# Reading a nanobody interface on a phage terminase small subunit

The target, a P27 family phage terminase small subunit from Macrococcus: MESIKHAYYGDIRAYLGDNYRESDEYIISLYMDTHALYVALKEQLKNEDIIIKDTDEHGQIRYKKNPLIKEVLKYSNLLVSLLNSLGMTPNKR

The starting binder, a 115-residue nanobody (VHH): QVQLVESGGALVQPGGSLRLSCAASGFDVIDAFLRWYRQAPGKEREWVAGMLPASNVTSYEDSVKGRFTISRDDARNTVYLQMNSLKPEDTAVYYCNVYVNGEYWGQGTQVTVSS

Predicted complex (target, then binder):
């Protein structure tokens, strides 16, 4: 039985292979945390409306974009950025 | 509810090819860590191939590199393992495995490589 850390920490280490550096541990940790948050937010958004009806203190009705959309996009971009950091070698210059 | 259903296991001759499929429901395959494992009779289950979320980043166990390819069809929400140049030592039950908000396993599909 594999632990949660082995379950996807090992996936990232397999990608890095011989290119692994100890400094990658911070990026790997951040990637795993970001992925967990991204999955949780995306699941919550599936259960909510894209456009939210809101009523202010004066009884006025307004419609706004669900703020979870912005968060999901932010974490999606961060995941891509973290993968690029792990996958792009600076010694290509 | 997460479900994984493998298919495509068969009896093939050495040098043959098979494509395994893993139909997923309850999550989007693009968001998950995707893996294939295999277990030969009397042996420990071993990792074969993996793919990282939202990417084409893949990795393979040394004995299958160049012969096996993991892939993903987001529209069909399905994971594949293309197995070429099959050898008798590839004989095993193959399992689809994903990590998304937890770890999930399929039921397995039998691949037998024998003359």

The site is a helical surface. It includes target A7, Y8, D11, I12, A14 and Y15, a stretch from Y31 to K46 containing H35 and two lysines, and the nearby S76, L79, V80 and L83. Both chains are numbered sequentially, without an antibody numbering scheme.

All structures and outcomes here come from computer prediction, with nothing measured at the bench. Each mutant is built from the working design, the best so far, and compared with it.

## CDR1 and CDR3

The first mutant is F33L/Y99R/E103N. Binder F33 sits among target Y8, D11, Y31 and H35, binder Y99 rests against target A7 and Y8, and E103 has no steady partner. It ranks lower and is dropped. No reliable pose emerges. Removing two aromatic rings from the interface is a plausible cause, but the substitutions cannot be judged separately.

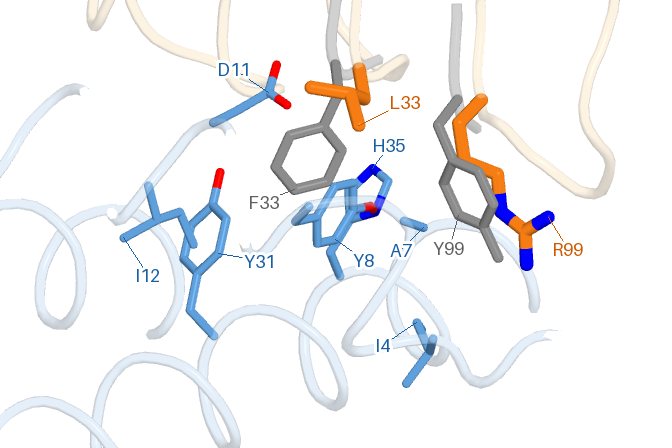
F33L and Y99R near target A7, Y8, D11, Y31 and H35, with old side chains gray, new ones orange and target residues blue. Each close-up shows one of several predicted models, with close polar atoms joined by dashes; the text follows the consensus of the predictions, so the two can differ.

Next is D31T/L34Y/E103K. Binder D31 forms a salt bridge with target K42, hydrogen-bonds to Y38, lies against both, and makes a backbone hydrogen bond to H35. L34 and E103 have no consistent contacts. The mutant scores below the working design, and its position on the target is uncertain. Threonine cannot supply the charge that pairs with K42, although the other substitutions may also contribute.

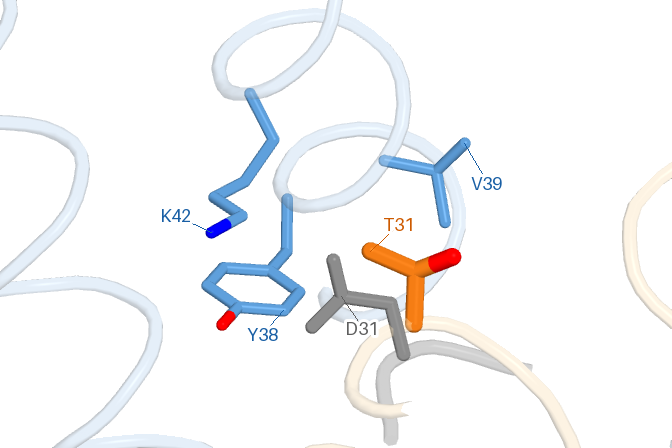
D31T beside target Y38, V39 and K42.

## CDR2 and the edges of the site

N56T changes a CDR2 residue with no lasting hold on the target. The ranking is about the same, so the working design stays. Threonine finds no partner either, consistent with a swap between small polar residues outside the contact surface.

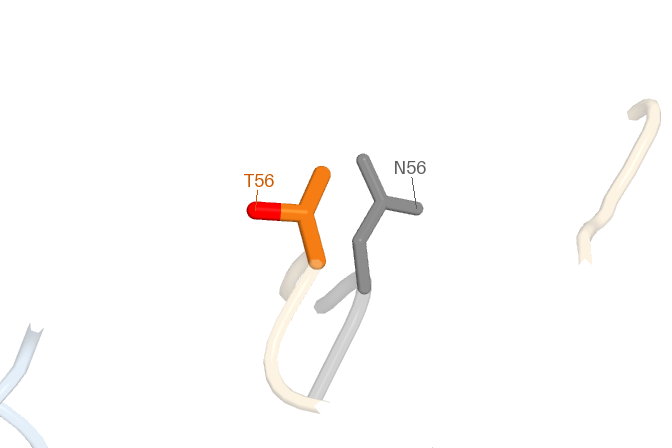
N56T, with no target residue close enough to draw.

S59L replaces the binder serine that touches target A14. The result is a poorer predicted binder, with no dependable pose, and it is discarded. Serine against alanine suggests a close approach, where leucine may simply not fit.

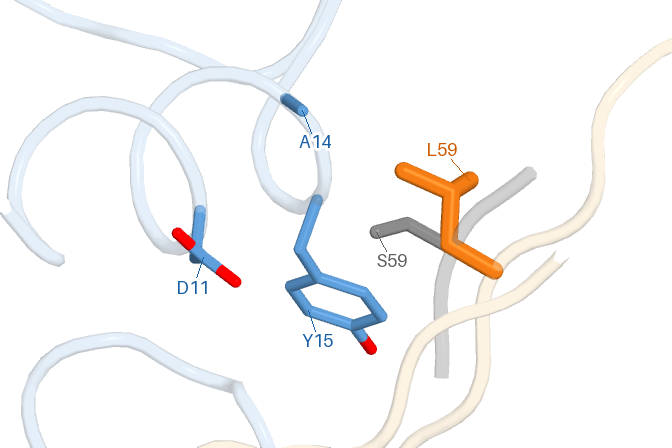
S59L near target D11, A14 and Y15.

Back in CDR1, D28S replaces an aspartate that forms salt bridges with target K42 and K46. The score is essentially unchanged, and D28 stays. Serine makes no steady contact, so those bridges seem to add little. Exposed charge pairs often do, because water competes for both partners.

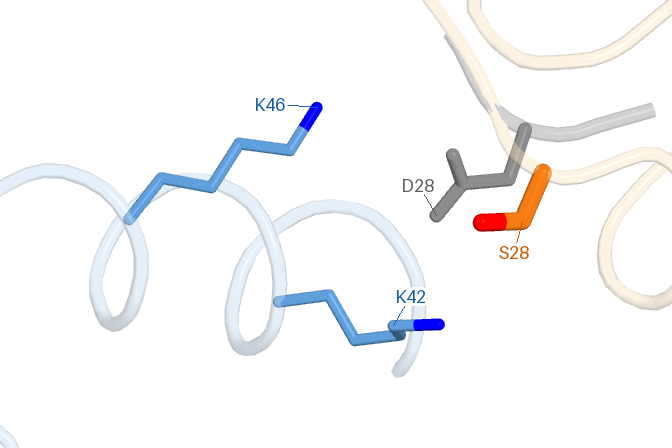
D28S opposite target K42 and K46.

V57F alters the CDR2 valine lying against target Y15. The modelled interaction gets much stronger, and this becomes the working design. F57 reaches both Y15 and L83, while binder L52 picks up target I12 and L83. In this background the ring probably helps cover a hydrophobic patch, though some benefit may come through L52.

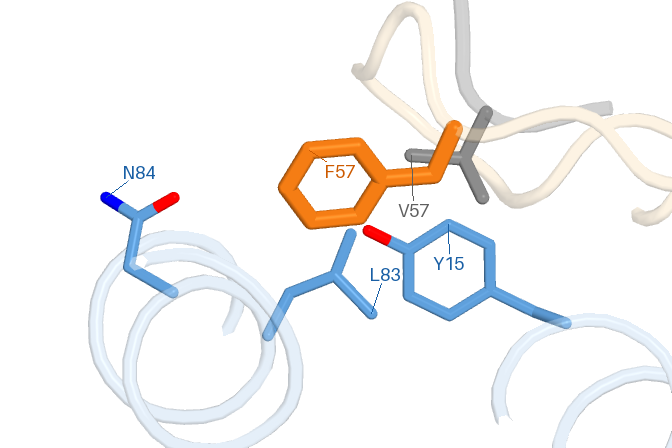
V57F with target Y15, L83 and N84.

A54L enlarges a binder alanine that only grazes target V80. It scores above the working design and is carried forward with F57. L54 nestles against target Y38, S76 and L79, while L52 loses its contact with L83. Leucine likely fills space that alanine leaves open, burying more nonpolar surface.

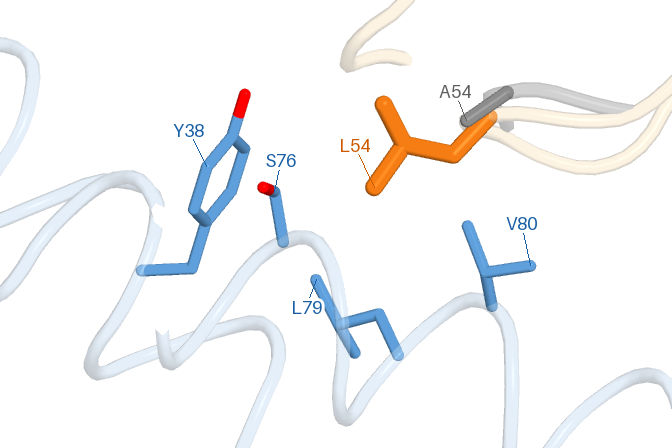
A54L among target Y38, S76, L79 and V80.

N56T/F57G/E103D replaces the ring touching target Y15 and L83, along with two residues that lack steady contacts. It ranks about level with the working design and is not adopted. G57 just brushes Y15, L52 loses target I12, and T56 and D103 remain unengaged. The contacts do not explain why these losses cost so little, but with L54 and these substitutions present, the ring appears dispensable.

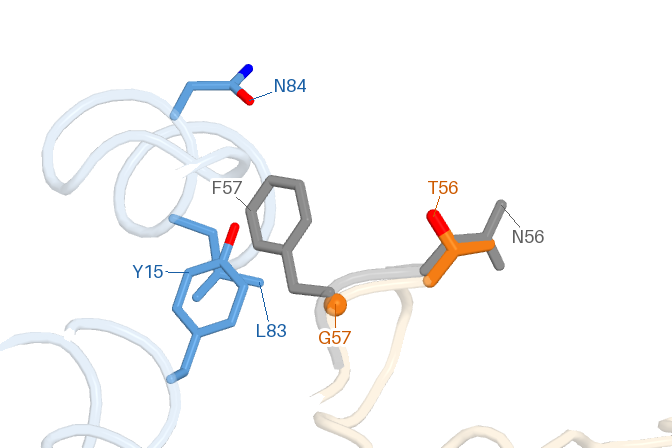
F57G and N56T near target Y15, L83 and N84.

## Around CDR1 and the target's D11 helix

G26F adds a ring at a CDR1 position with no regular target contact. It is predicted to destabilize the complex and is set aside. F26 finds no partner, yet contacts shift elsewhere. Binder F33 gains target M32, and binder R35 and N97 engage Y8, the latter by a hydrogen bond. Binder W47, L52 and Y99 lose target A14, Y15 and A7, respectively. The effect looks indirect, perhaps through loop shape, and may depend on the surrounding sequence.

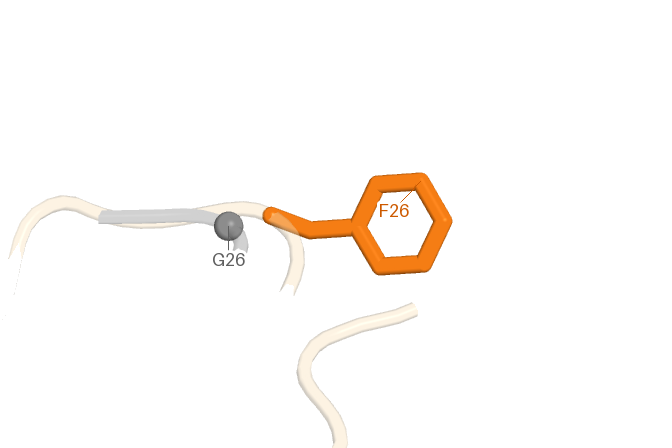
G26F, with no target residue near enough to be shown.

R35K/L52F/P53R changes three contact residues. Binder R35 forms a salt bridge with target D11 and a hydrogen bond to the A7 backbone, L52 lies against D11, I12 and Y15, and P53 touches H35. This mutant ranks far lower and is rejected. It has no trustworthy pose. Lysine may not reproduce arginine's hydrogen-bond geometry, phenylalanine may crowd the helix, and replacing proline may loosen CDR2, but none of these is tested alone.

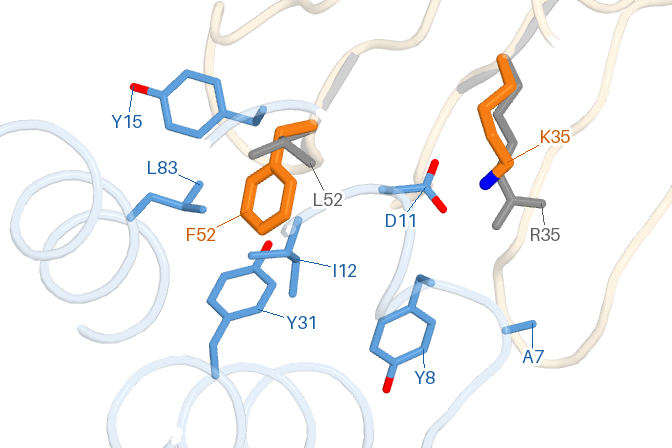
L52F and R35K, laid onto the earlier design's pose, near target A7, D11, I12 and Y15.

In I30D/L34V/Y99F, only binder Y99 starts with steady contacts, to target A7 and Y8. The modelled interaction gets weaker, so the working design stands. F99 keeps both contacts, D30 and V34 make none, and binder S59 gains target Y15. Nothing here accounts for the drop. Position 34 usually points into a nanobody's core, so altered support for CDR1 is one possibility.

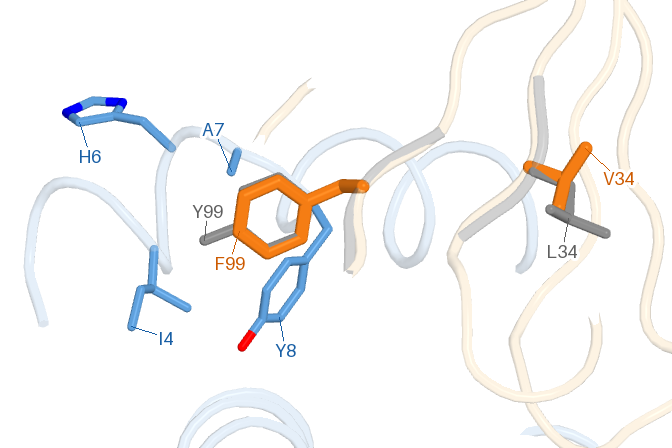
Y99F and L34V, with target I4, H6, A7 and Y8.

F33E puts a carboxylate in place of the binder ring that sits among target Y8, D11, Y31 and H35. It is a far poorer predicted binder and is not kept. The pose can no longer be assigned with confidence. Glutamate probably loses the ring's packing while bringing a negative charge into a sheltered spot beside target D11.

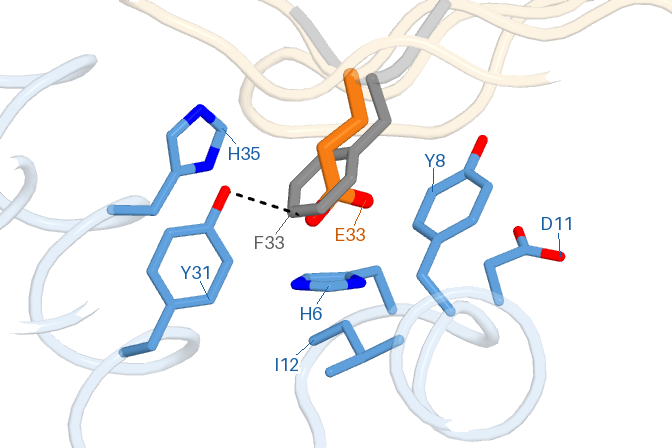
F33E near target Y8, D11, I12, Y31 and H35.

D31W replaces the binder aspartate that pairs with target K42 and hydrogen-bonds to Y38 and, through its backbone, H35. It scores far below the working design and is dropped. Tryptophan keeps the backbone bond and still lies against Y38 and K42, but the salt bridge and the hydrogen bond to Y38 disappear. Binder L54 also loses target S76. Extra bulk apparently cannot replace those polar interactions.

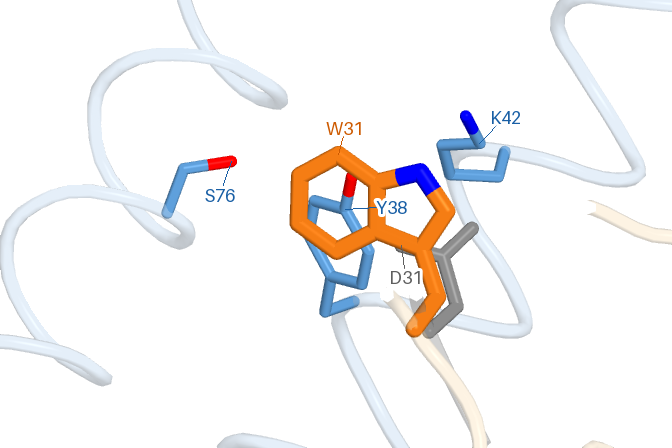
D31W with target Y38, K42 and S76.

D31T, this time alone, replaces the same aspartate facing target Y38 and K42. Again the modelled interaction gets much weaker, and D31 stays. Threonine keeps and loses the same contacts at this position as tryptophan, while binder F57 gains target T89 and S59 gains Y15. Since small and large replacements both fare badly, the missing carboxylate is the likeliest cause. This also makes D31T a credible contributor in the earlier triple mutant.

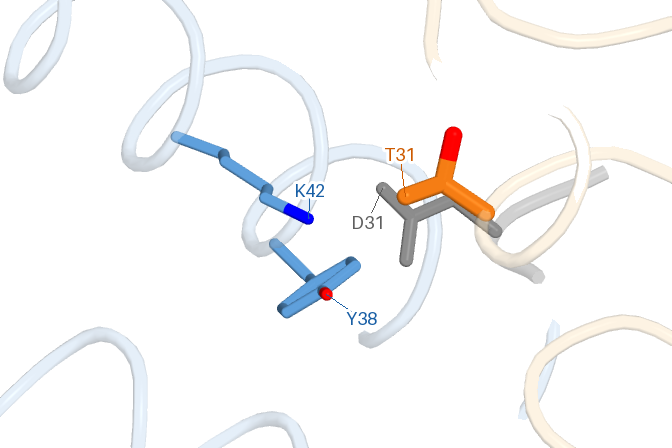
D31T facing target Y38 and K42.

## Across CDR1 and CDR2

G26F/N56T/F57G combines substitutions at two positions without steady contacts and at the ring touching target Y15 and L83. It is predicted to stabilize the complex and becomes the working design. F26 and T56 stay unengaged, G57 only skims Y15, and binder L52 regains target L83.

Glycine may let CDR2 settle differently, but the contacts offer no clear explanation. G26F alone ranks lower, and N56T/F57G is neutral when joined by E103D, so the gain belongs to the combination.

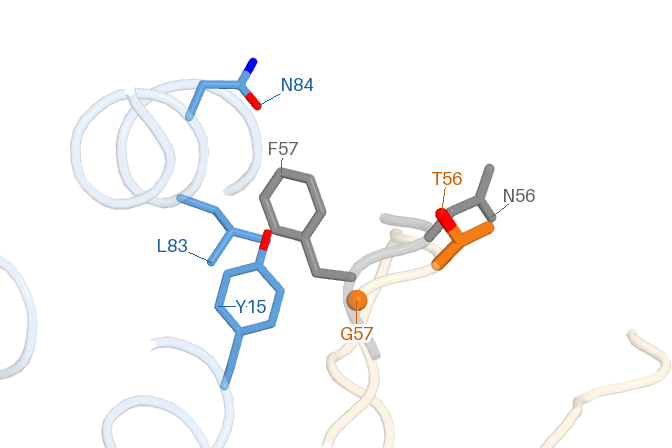
F57G and N56T beside target Y15, L83 and N84.

F33Y adds a hydroxyl to the binder ring, which now touches target D11, Y31, M32 and H35. The mutant ranks lower and is not retained. Y33 gains target Y8 and I12 but loses M32. Binder P53 gains a backbone hydrogen bond to target Y31, while L52 loses L83. The hydroxyl may be awkward to bury and may shift the ring, which would fit a preference for a nonpolar aromatic here.

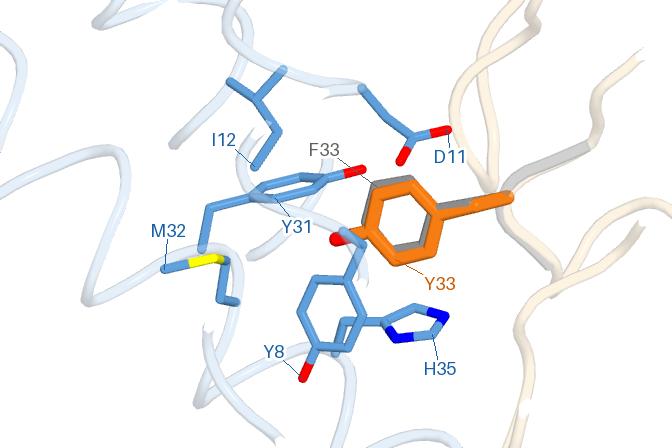
F33Y among target Y8, D11, I12, Y31, M32 and H35.

## What this surface wants

The best design carries G26F/A54L/N56T/V57G relative to the start. It ranks far higher than the starting nanobody, and its predicted interface is confident.

Its sequence: QVQLVESGGALVQPGGSLRLSCAASFFDVIDAFLRWYRQAPGKEREWVAGMLPLSTGTSYEDSVKGRFTISRDDARNTVYLQMNSLKPEDTAVYYCNVYVNGEYWGQGTQVTVSS

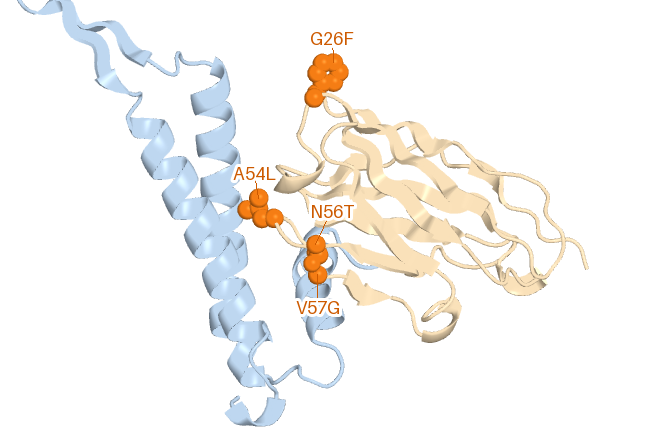
The final complex, with the target pale blue, the binder pale orange and side chains that differ from the start as orange spheres.

The predictions favor aspartate at binder 31, engaging target Y38 and K42, and phenylalanine at 33, against D11, Y31, M32 and H35. They also favor leucine at 54, reaching target Y38, S76 and L79, and a small residue such as serine at 59, opposite A14.

Binder R35 pairs with target D11, L52 covers the patch around I12, Y15 and L83, and P53 meets H35. They are worth keeping, though they are only tested together. Binder W47, Y99, V100 and E103 complete the interface at target A14, Y8, V39 and I4, respectively, with their individual value unresolved.

Position 57 depends on context: phenylalanine helps in the starting background, while glycine does well alongside F26, L54 and T56. The salt bridges from binder D28 appear optional. The predictions argue against removing the charge at 31, adding charge or a hydroxyl at 33, putting leucine at 59, and introducing F26 on its own.